An arginine stands out on one strand of this target, a DUF952 domain-containing protein from Chloroflexota. It is the lone basic residue in a patch of acidic side chains, aromatic rings and a short stretch of helix. The binder is a 120-residue nanobody, numbered sequentially like the target.

Target: MGIILHITSQATWEAARAAGSYQADTLATEGFIHCSTPTQVIGVANGRFRGQTGLTLLCIEETRVRAAVRYEDCDETGQQFPHIYGPLNLDAVTQALPFPPQADGTFALPPLVPSQRGDEAA

Starting nanobody: QVQLVESGGGLVQAGGSLRLSCAASGSTLPITLMGWYRQAPGKQREVVATSLDSGTTYYADSVKGRFTISRDNDKNTVDLQMNNLKPEDTADYYCRAAVRLPRGLVKHYWGQGTQVTVSS

Here is the predicted structure of the unmutated complex.
Amino acid sequence: MGIILHITSQATWEAARAAGSYQADTLATEGFIHCSTPTQVIGVANGRFRGQTGLTLLCIEETRVRAAVRYEDCDETGQQFPHIYGPLNLDAVTQALPFPPQADGTFALPPLVPSQRGDEAA
Amino acid sequence: QVQLVESGGGLVQAGGSLRLSCAASGSTLPITLMGWYRQAPGKQREVVATSLDSGTTYYADSVKGRFTISRDNDKNTVDLQMNNLKPEDTADYYCRAAVRLPRGLVKHYWGQGTQVTVSS
């Protein structure tokens, strides 16, 4: 119960903000949005996103997600990953952080700050 | 070990309706998700609708308001009522089920598919 993380492109995130909800491509193809805990996310980034630029890390407050969140191991890794079974409501996203690769193509976890409130948004 | 059997596909004129059915057999473990996916020629397979064991459903935007998923947890069946069909709904339709195994492992199974053709 806390912060879960999702790696996406900056372009996809900007489109989601304009549309009012986030629907990852995997929601269409697999039926859910893939997320990670803070301890899982760098392994995922290095394994699946190595060297990719233009990425954004979404910090999501799990208790604010309206769709069902289920922790599942779909790849027989021995780890259960959070999956969001529906569109992601944007008020669950507390931060959207630039997520560039390091010089060697691997990723480091940026500082995560829990959302305090959105009092200066407008 | 889990087998999924689809039925109900066929040829239908635009504006018509079809009902797809899928039955899962071969496992006593919980089936946490049942749903329908489709693949048109030359395209990626895409989700059409899913139903979680909780009763929560999801629909692709392209089918909202026209398709209805329903699930019978006692019979381990999932149906897809497809109304107001359009030529772009032409595809192979696949049933999918997710089974929760010990230690939180989830394994997904696919049916063989049933063809839906919508003619103008």
């Amino acid at each position: 119960m806390g912060i879960i993380l999702h790696i996406t492109s900056q372009a996809t995130w900007e489109a989601a903000r304009a549309a009012g909800s986030y629907q990852a491509d995997t929601l269409a193809t697999e039926g859910f949005i893939h997320c990670s805990t803070p301890t899982q996310v760098i392994g995922v980034a290095n394994g699946r996103f190595r060297g990719q630029t233009g990425l954004t890390l979404l910090c999501i407050e799990e208790t604010r997600v309206r769709a069902a969140v289920r922790y599942e191991d779909c790849d027989e890794t021995g780890q259960q990953f959070p999956h969001i079974y529906g569109p992601l409501n944007l008020d669950a996203v507390t931060q959207a952080l630039p997520f560039p690769p390091q010089a060697d193509g691997t990723f480091a976890l940026p500082p995560l700050v829990p959302s305090q409130r959105g009092d200066e948004a407008a | 070990q889990v087998q999924l059997v689809e039925s109900g596909g066929g040829l239908v004129q635009a504006g018509g309706s079809l009902r797809l059915s899928c039955a899962a057999s071969g496992s006593t473990l919980p089936i946490t998700l049942m749903g329908w996916y489709r693949q048109a020629p030359g395209k990626q397979r895409e989700v059409v609708a899913t139903s979680l064991d909780s009763g929560t459903t999801y629909y692709a935007d392209s089918v909202k308001g026209r398709f209805t998923i329903s699930r019978d947890n006692d019979k381990n069946t999932v149906d897809l009522q497809m109304n107001n069909l359009k030529p772009e709904d032409t595809a192979d339709y696949y049933c999918r089920a997710a089974v929760r195994l010990p230690r939180g492992l989830v394994k997904h199974y696919w049916g063989q598919g049933t063809q839906v053709t919508v003619s103008s």

Every structure and every change in binding here is computed, not measured. Each variant is built on the best design so far, the incumbent, and compared with it. The starting nanobody has no reliable modelled pose.

Where does a variant with Leu105 to Phe and Val106 to Ser stand against the start?

Result: behind it in predicted binding. Neither design settles on the target, so no contacts explain these CDR3 mutations. The start remains the incumbent.

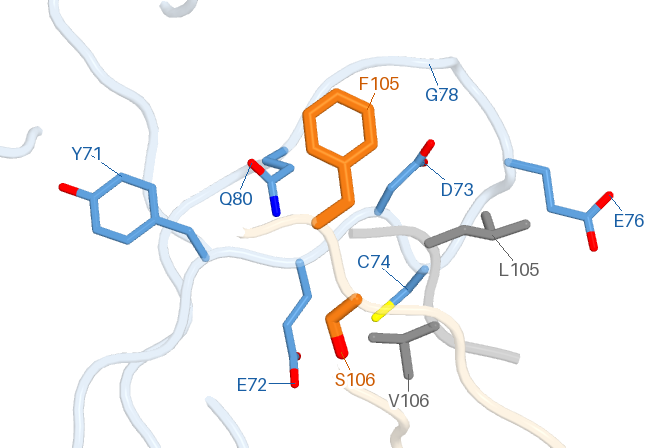
Leu105 to Phe and Val106 to Ser near target Glu72, Asp73, Cys74 and Glu76, with old side chains gray, new ones orange and target residues blue. In every panel, a dashed line is a polar contact in that particular model; only those that persist from model to model count as bonds in the text.

Which way does predicted binding move with Leu33 to Gln, Ser54 to Asp and Thr56 to Asn?

Result: sharply upward, and all three are kept. A credible pose appears. In CDR1, Gln33 rests against target Tyr85. In CDR2, Asp54 forms a salt bridge with target Arg70, and Asn56 grazes target Ala68. The charge pair is a plausible anchor, though the mutations share the credit.

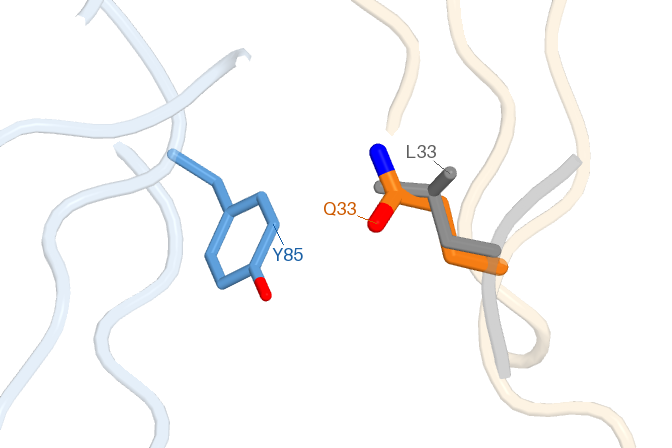
Leu33 to Gln beside target Tyr85.

Would Thr32 to Tyr, Tyr58 to Val and Arg96 to Leu bind better or worse in the model?

Result: far worse, with no dependable pose. In the incumbent, Thr32 makes a backbone hydrogen bond to target Arg70, CDR2's Tyr58 lies against target Leu27, Gly86 and Pro87, and CDR3's Arg96 hydrogen-bonds to the backbone of target Glu30. Disturbing any of these could be responsible.

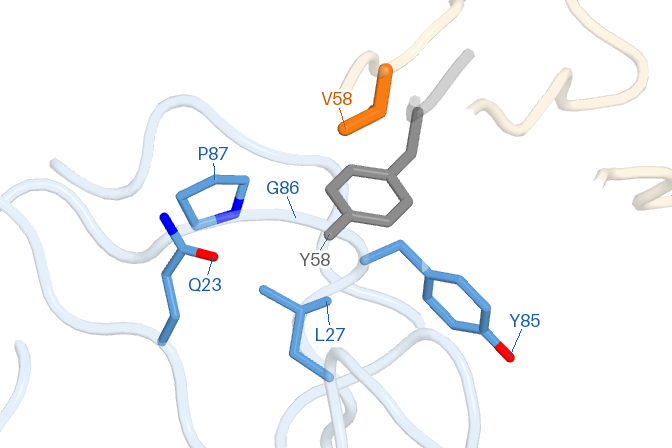
Tyr58 to Val near target Leu27, Gly86 and Pro87.

Do Asn56 to Gly, Tyr58 to Lys and Val106 to Leu strengthen predicted binding?

Result: no, it weakens greatly, and the pose becomes uncertain. Asn56 has little contact to lose, but lysine seems a poor substitute for a ring on a nonpolar patch. Val106 sits against target Glu72 and Cys74 and pairs backbones with Asp73, an extended arrangement that generally suits valine better than leucine.

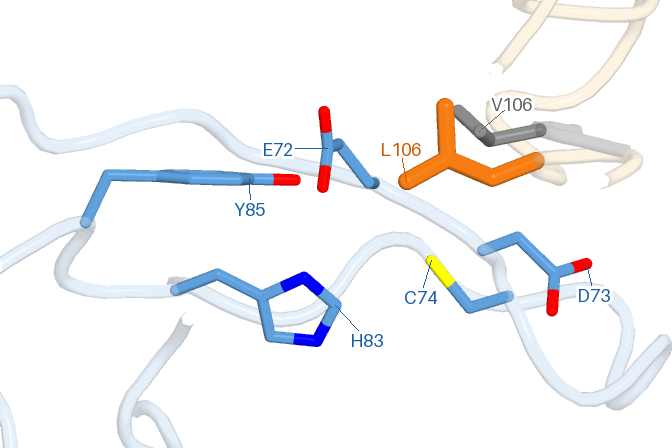
Val106 to Leu, laid onto the earlier design's pose, near target Glu72, Asp73 and Cys74.

How does Leu52 to Trp affect predicted binding?

Result: it is impaired. Both side chains at this CDR2 position touch target Arg70 and Tyr85, but the bulkier ring shifts the pose. The binder's Thr32, Tyr37 and Val47 lose hydrogen bonds to target Arg70, Glu30 and Ala28, respectively. New framework contacts with target Gly31 and Ala28 apparently fail to compensate.

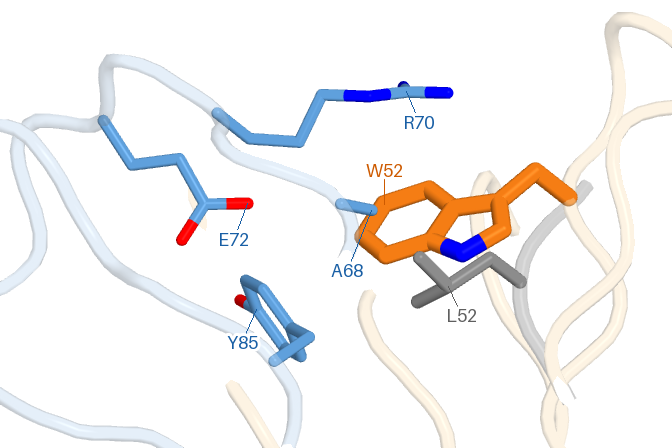
Leu52 to Trp beside target Arg70 and Tyr85.

Where do Asp54 to Glu and Tyr58 to Phe stand relative to the incumbent?

Result: far behind in the prediction, without a settled pose. Both mutations look mild: one lengthens the acid facing target Arg70, and the other removes a hydroxyl from the ring on target Leu27. Exact geometry may matter at either spot.

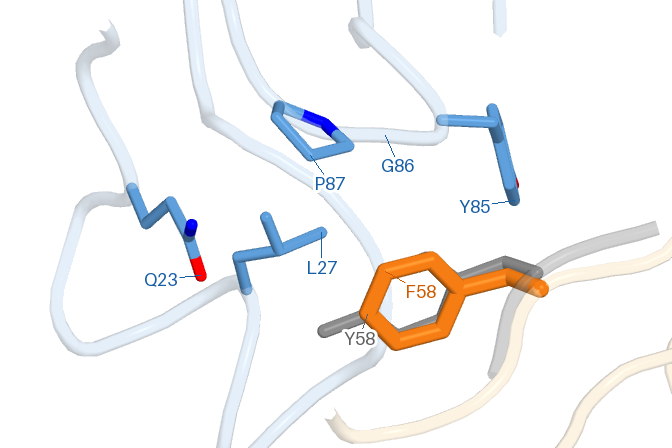
Tyr58 to Phe near target Leu27, Gly86 and Pro87.

In which direction do Asp54 to Glu and Leu105 to Phe move computed binding?

Result: steeply downward, again with no trustworthy pose. Leu105 normally lies against target Asp73 and Glu76, where a ring may fit poorly. Glu54 is common to this variant and the previous one, which suggests, without proving, that the right charge needs the right reach.

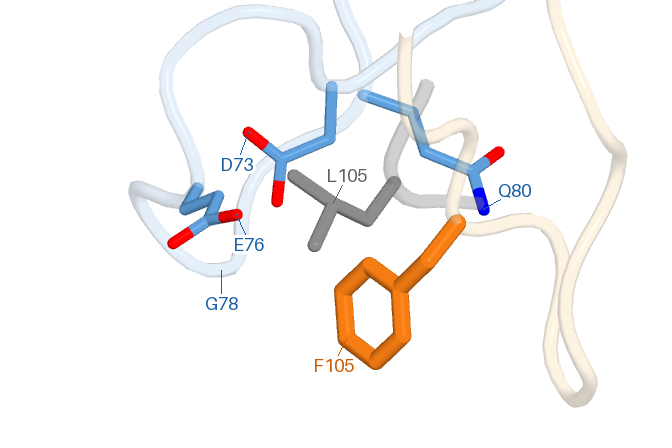
Leu105 to Phe near target Asp73 and Glu76.

Is Ala98 to His expected to bind better or worse?

Result: better, and it becomes the incumbent. Alanine at this CDR3 position makes no lasting contact. Histidine reaches target Phe32 and Tyr85 and hydrogen-bonds to the tyrosine. A polar ring likely suits this spot because it offers both a flat face and a hydrogen-bonding edge.

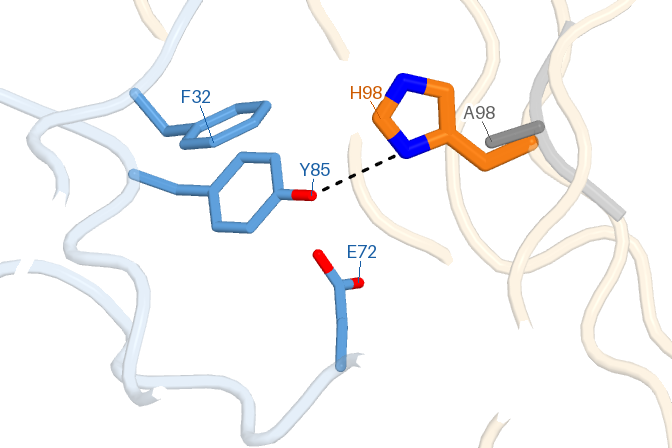
Ala98 to His beside target Phe32 and Tyr85.

Do Gln33 to Glu and Leu52 to Ile give stronger modelled binding?

Result: no, it weakens. Position 33 still touches target Tyr85, and position 52 still touches target Arg70 and Tyr85, so the contacts offer no explanation. A charge against the ring or isoleucine's different branching might be the cost.

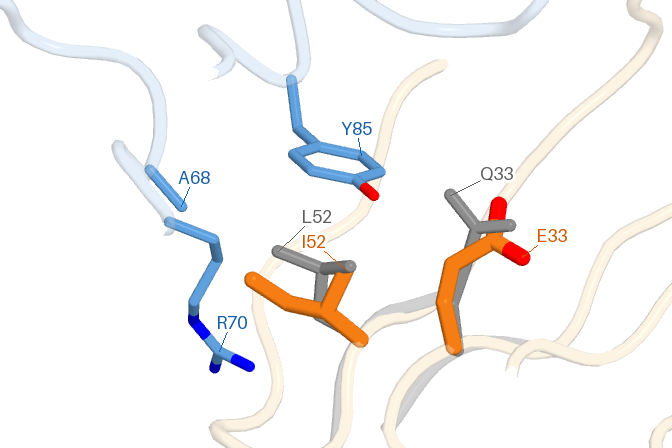
Gln33 to Glu and Leu52 to Ile near target Arg70 and Tyr85.

What is the predicted effect of Thr32 to Asp and Val106 to Leu?

Result: badly impaired binding, with no convincing pose. Thr32 now only brushes target Arg70, and an acid there could be repelled by nearby target Glu72. Leu106 also accompanied an earlier collapse, so the blame cannot be divided.

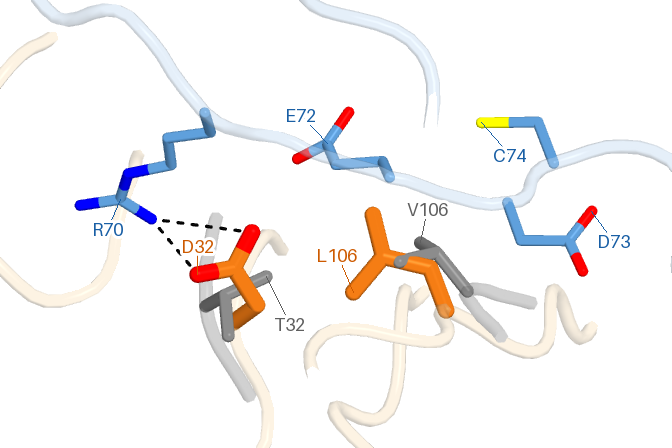
Thr32 to Asp and Val106 to Leu near target Arg70, Glu72, Asp73 and Cys74.

Where does the variant with Asp54 to Leu and Tyr58 to Ser stand?

Result: far behind the incumbent in predicted binding, and no longer reliably placed. Leucine cannot form the salt bridge with target Arg70, and serine is probably too small to cover target Leu27 and Pro87.

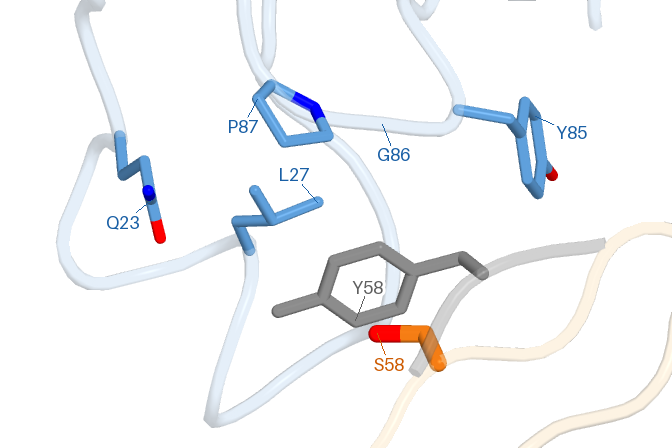
Tyr58 to Ser near target Leu27 and Pro87.

Which way do Gln33 to Leu and Thr57 to Ile shift predicted binding?

Result: upward, and both carry forward. Leucine, the starting residue, keeps the contact with target Tyr85 and may suit its ring better. CDR2 position 57 has no steady contact before or after, and the binder's Arg96 loses its bond to target Glu30. In hindsight, Gln33 is not required for a pose.

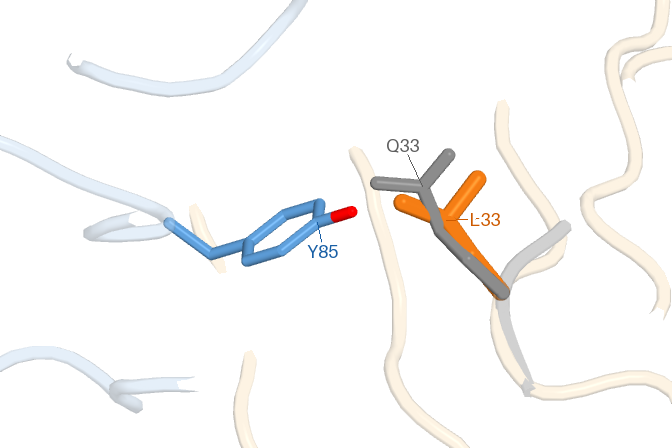
Gln33 to Leu beside target Tyr85.

Would Leu101 to Tyr and His108 to Phe bind better or worse in the model?

Result: better, and both CDR3 mutations are kept. His108 touches target Cys74, while Phe108 also reaches target Phe32, a natural partner for a nonpolar ring. Position 101 makes no lasting contact either way, and the binder's Asp61 loses a hydrogen bond to target Gln23. The added packing is the likelier cause, though it is not tested alone.

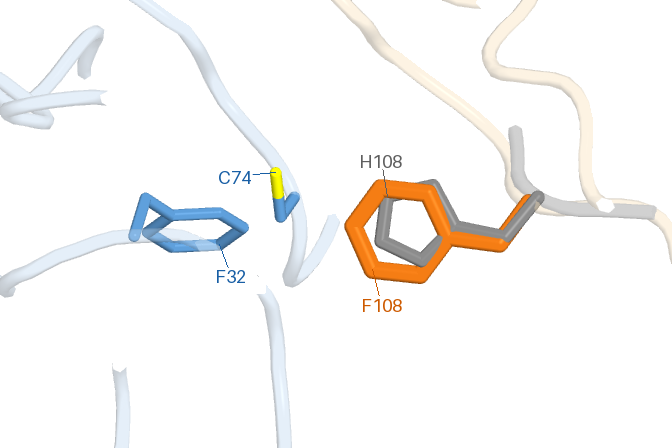
His108 to Phe beside target Phe32 and Cys74.

Does Tyr58 to Ala bring stronger predicted binding?

Result: no, it weakens. The ring's packing on target Leu27, Gly86 and Pro87 gives way to a glancing touch on target Tyr85, although the binder's Asp61 regains its bond to target Gln23. The pose survives, so the tyrosine appears helpful but not indispensable here.

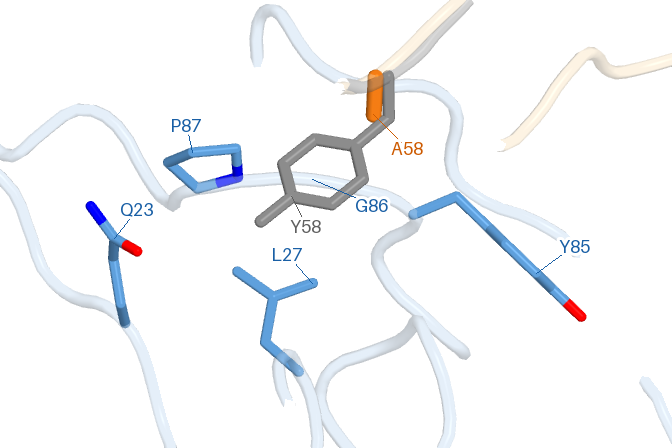
Tyr58 to Ala near target Leu27, Tyr85, Gly86 and Pro87.

How does computed binding respond to Asn56 to Phe and Leu105 to Ser?

Result: it is severely impaired. Phe56 extends the contact with target Ala68 to Ala67, but Ser105 leaves target Glu76 and scarcely reaches Asp73. The binder's Gly104 replaces its Arg100 in hydrogen-bonding to target Gln80. Lost CDR3 packing may outweigh the new contact.

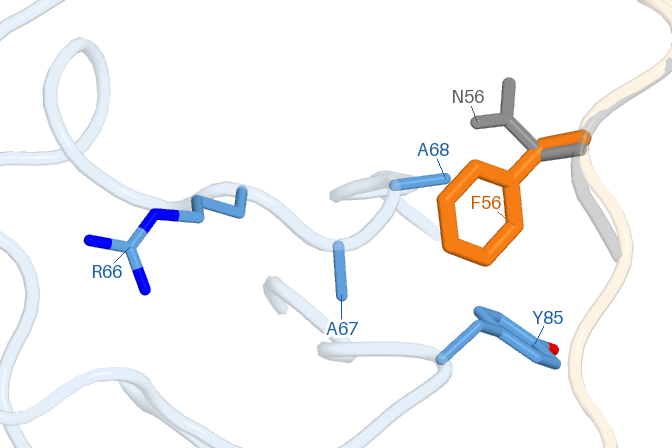
Asn56 to Phe near target Ala67 and Ala68.

Where does Thr32 to Asn stand against the incumbent?

Result: far behind in predicted binding. Threonine only skims target Arg70 and Glu72, whereas asparagine hydrogen-bonds to both, and the binder's Lys107 gains a salt bridge with target Glu76. Yet the binder's Arg100 loses its bonds to target Gln80 and the Tyr71 backbone. Local gains seem to come at the expense of CDR3's seating.

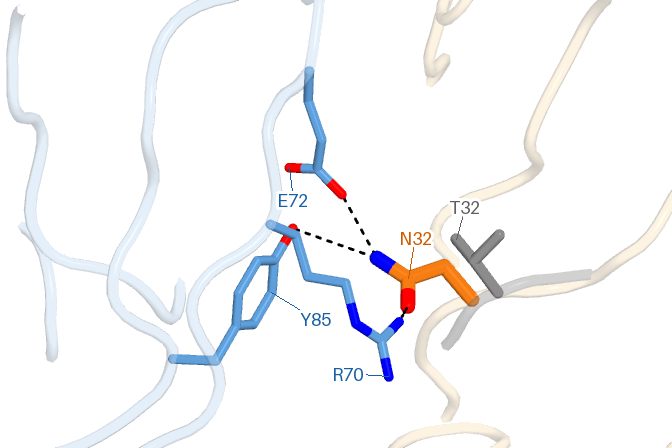
Thr32 to Asn beside target Arg70 and Glu72.

Which direction does modelled binding take with Leu105 to Asp?

Result: far downward. Leucine's packing on target Asp73 and Glu76 is replaced by a negative charge close to Glu76, which probably repels it. The binder's Gly104 loses its backbone pairing with target Asp73, and Arg100 lets go of target Gln80. New contacts, including the binder's Lys107 bridging to target Glu76, do not make up the difference.

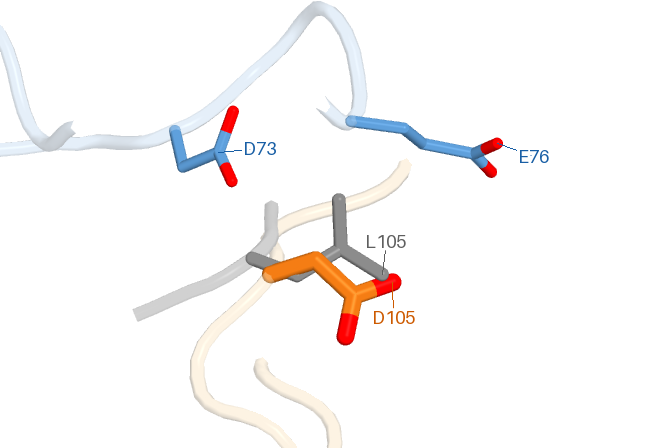
Leu105 to Asp beside target Asp73 and Glu76.

Is Asp54 to Trp predicted to bind better or worse?

Result: far worse, with no reliable pose. A large neutral ring replaces the salt bridge to target Arg70. This lone mutation shows that the position matters, though lost charge and added bulk could both contribute.

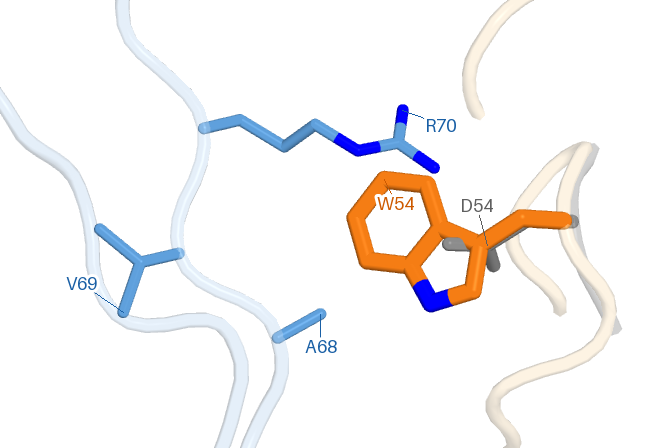
Asp54 to Trp, laid onto the earlier design's pose, near target Ala68, Val69 and Arg70.

The best design is therefore the variant that introduced Tyr101 and Phe108. It also differs from the start by Asp54, Asn56, Ile57 and His98, and is predicted to bind far better, with a well-defined interface.

Final nanobody: QVQLVESGGGLVQAGGSLRLSCAASGSTLPITLMGWYRQAPGKQREVVATSLDDGNIYYADSVKGRFTISRDNDKNTVDLQMNNLKPEDTADYYCRAHVRYPRGLVKFYWGQGTQVTVSS

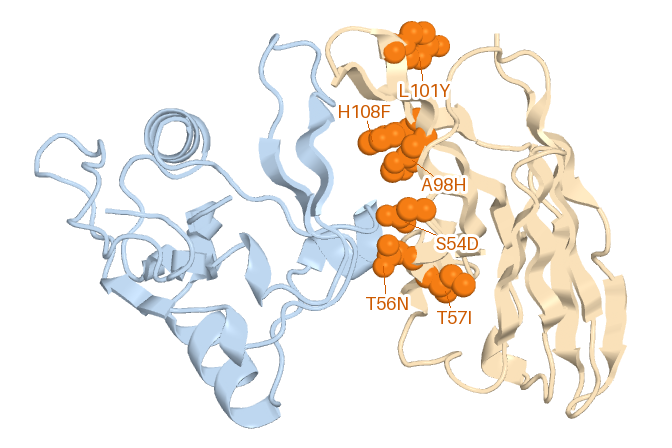
The final complex, with the target pale blue, the binder pale orange and side chains that differ from the start as orange spheres.

So what does this target want? The predictions favor short acids facing its Arg70, supplied by the binder's Asp53 and Asp54. They favor rings at binder positions 98 and 108, histidine against target Phe32 and Tyr85 and phenylalanine against target Phe32 and Cys74. Leucines at binder positions 33 and 52 flank target Tyr85, and Tyr58 covers target Leu27, Gly86 and Pro87.

The models also favor leaving CDR3's grip intact. Its Gly104 and Val106 pair with the backbone of target Asp73, Leu105 lies against target Asp73 and Glu76, and Arg100 bonds to target Tyr71 and Gln80. The framework's Tyr37, Gln44 and Val47 hold the target helix from Ala28 to Glu30.

On the binder, the predictions argue against tryptophan at 52 or 54, an acid at 105, shrinking Tyr58 and replacing Thr32. Above all, they disfavor new contacts gained by unseating established ones.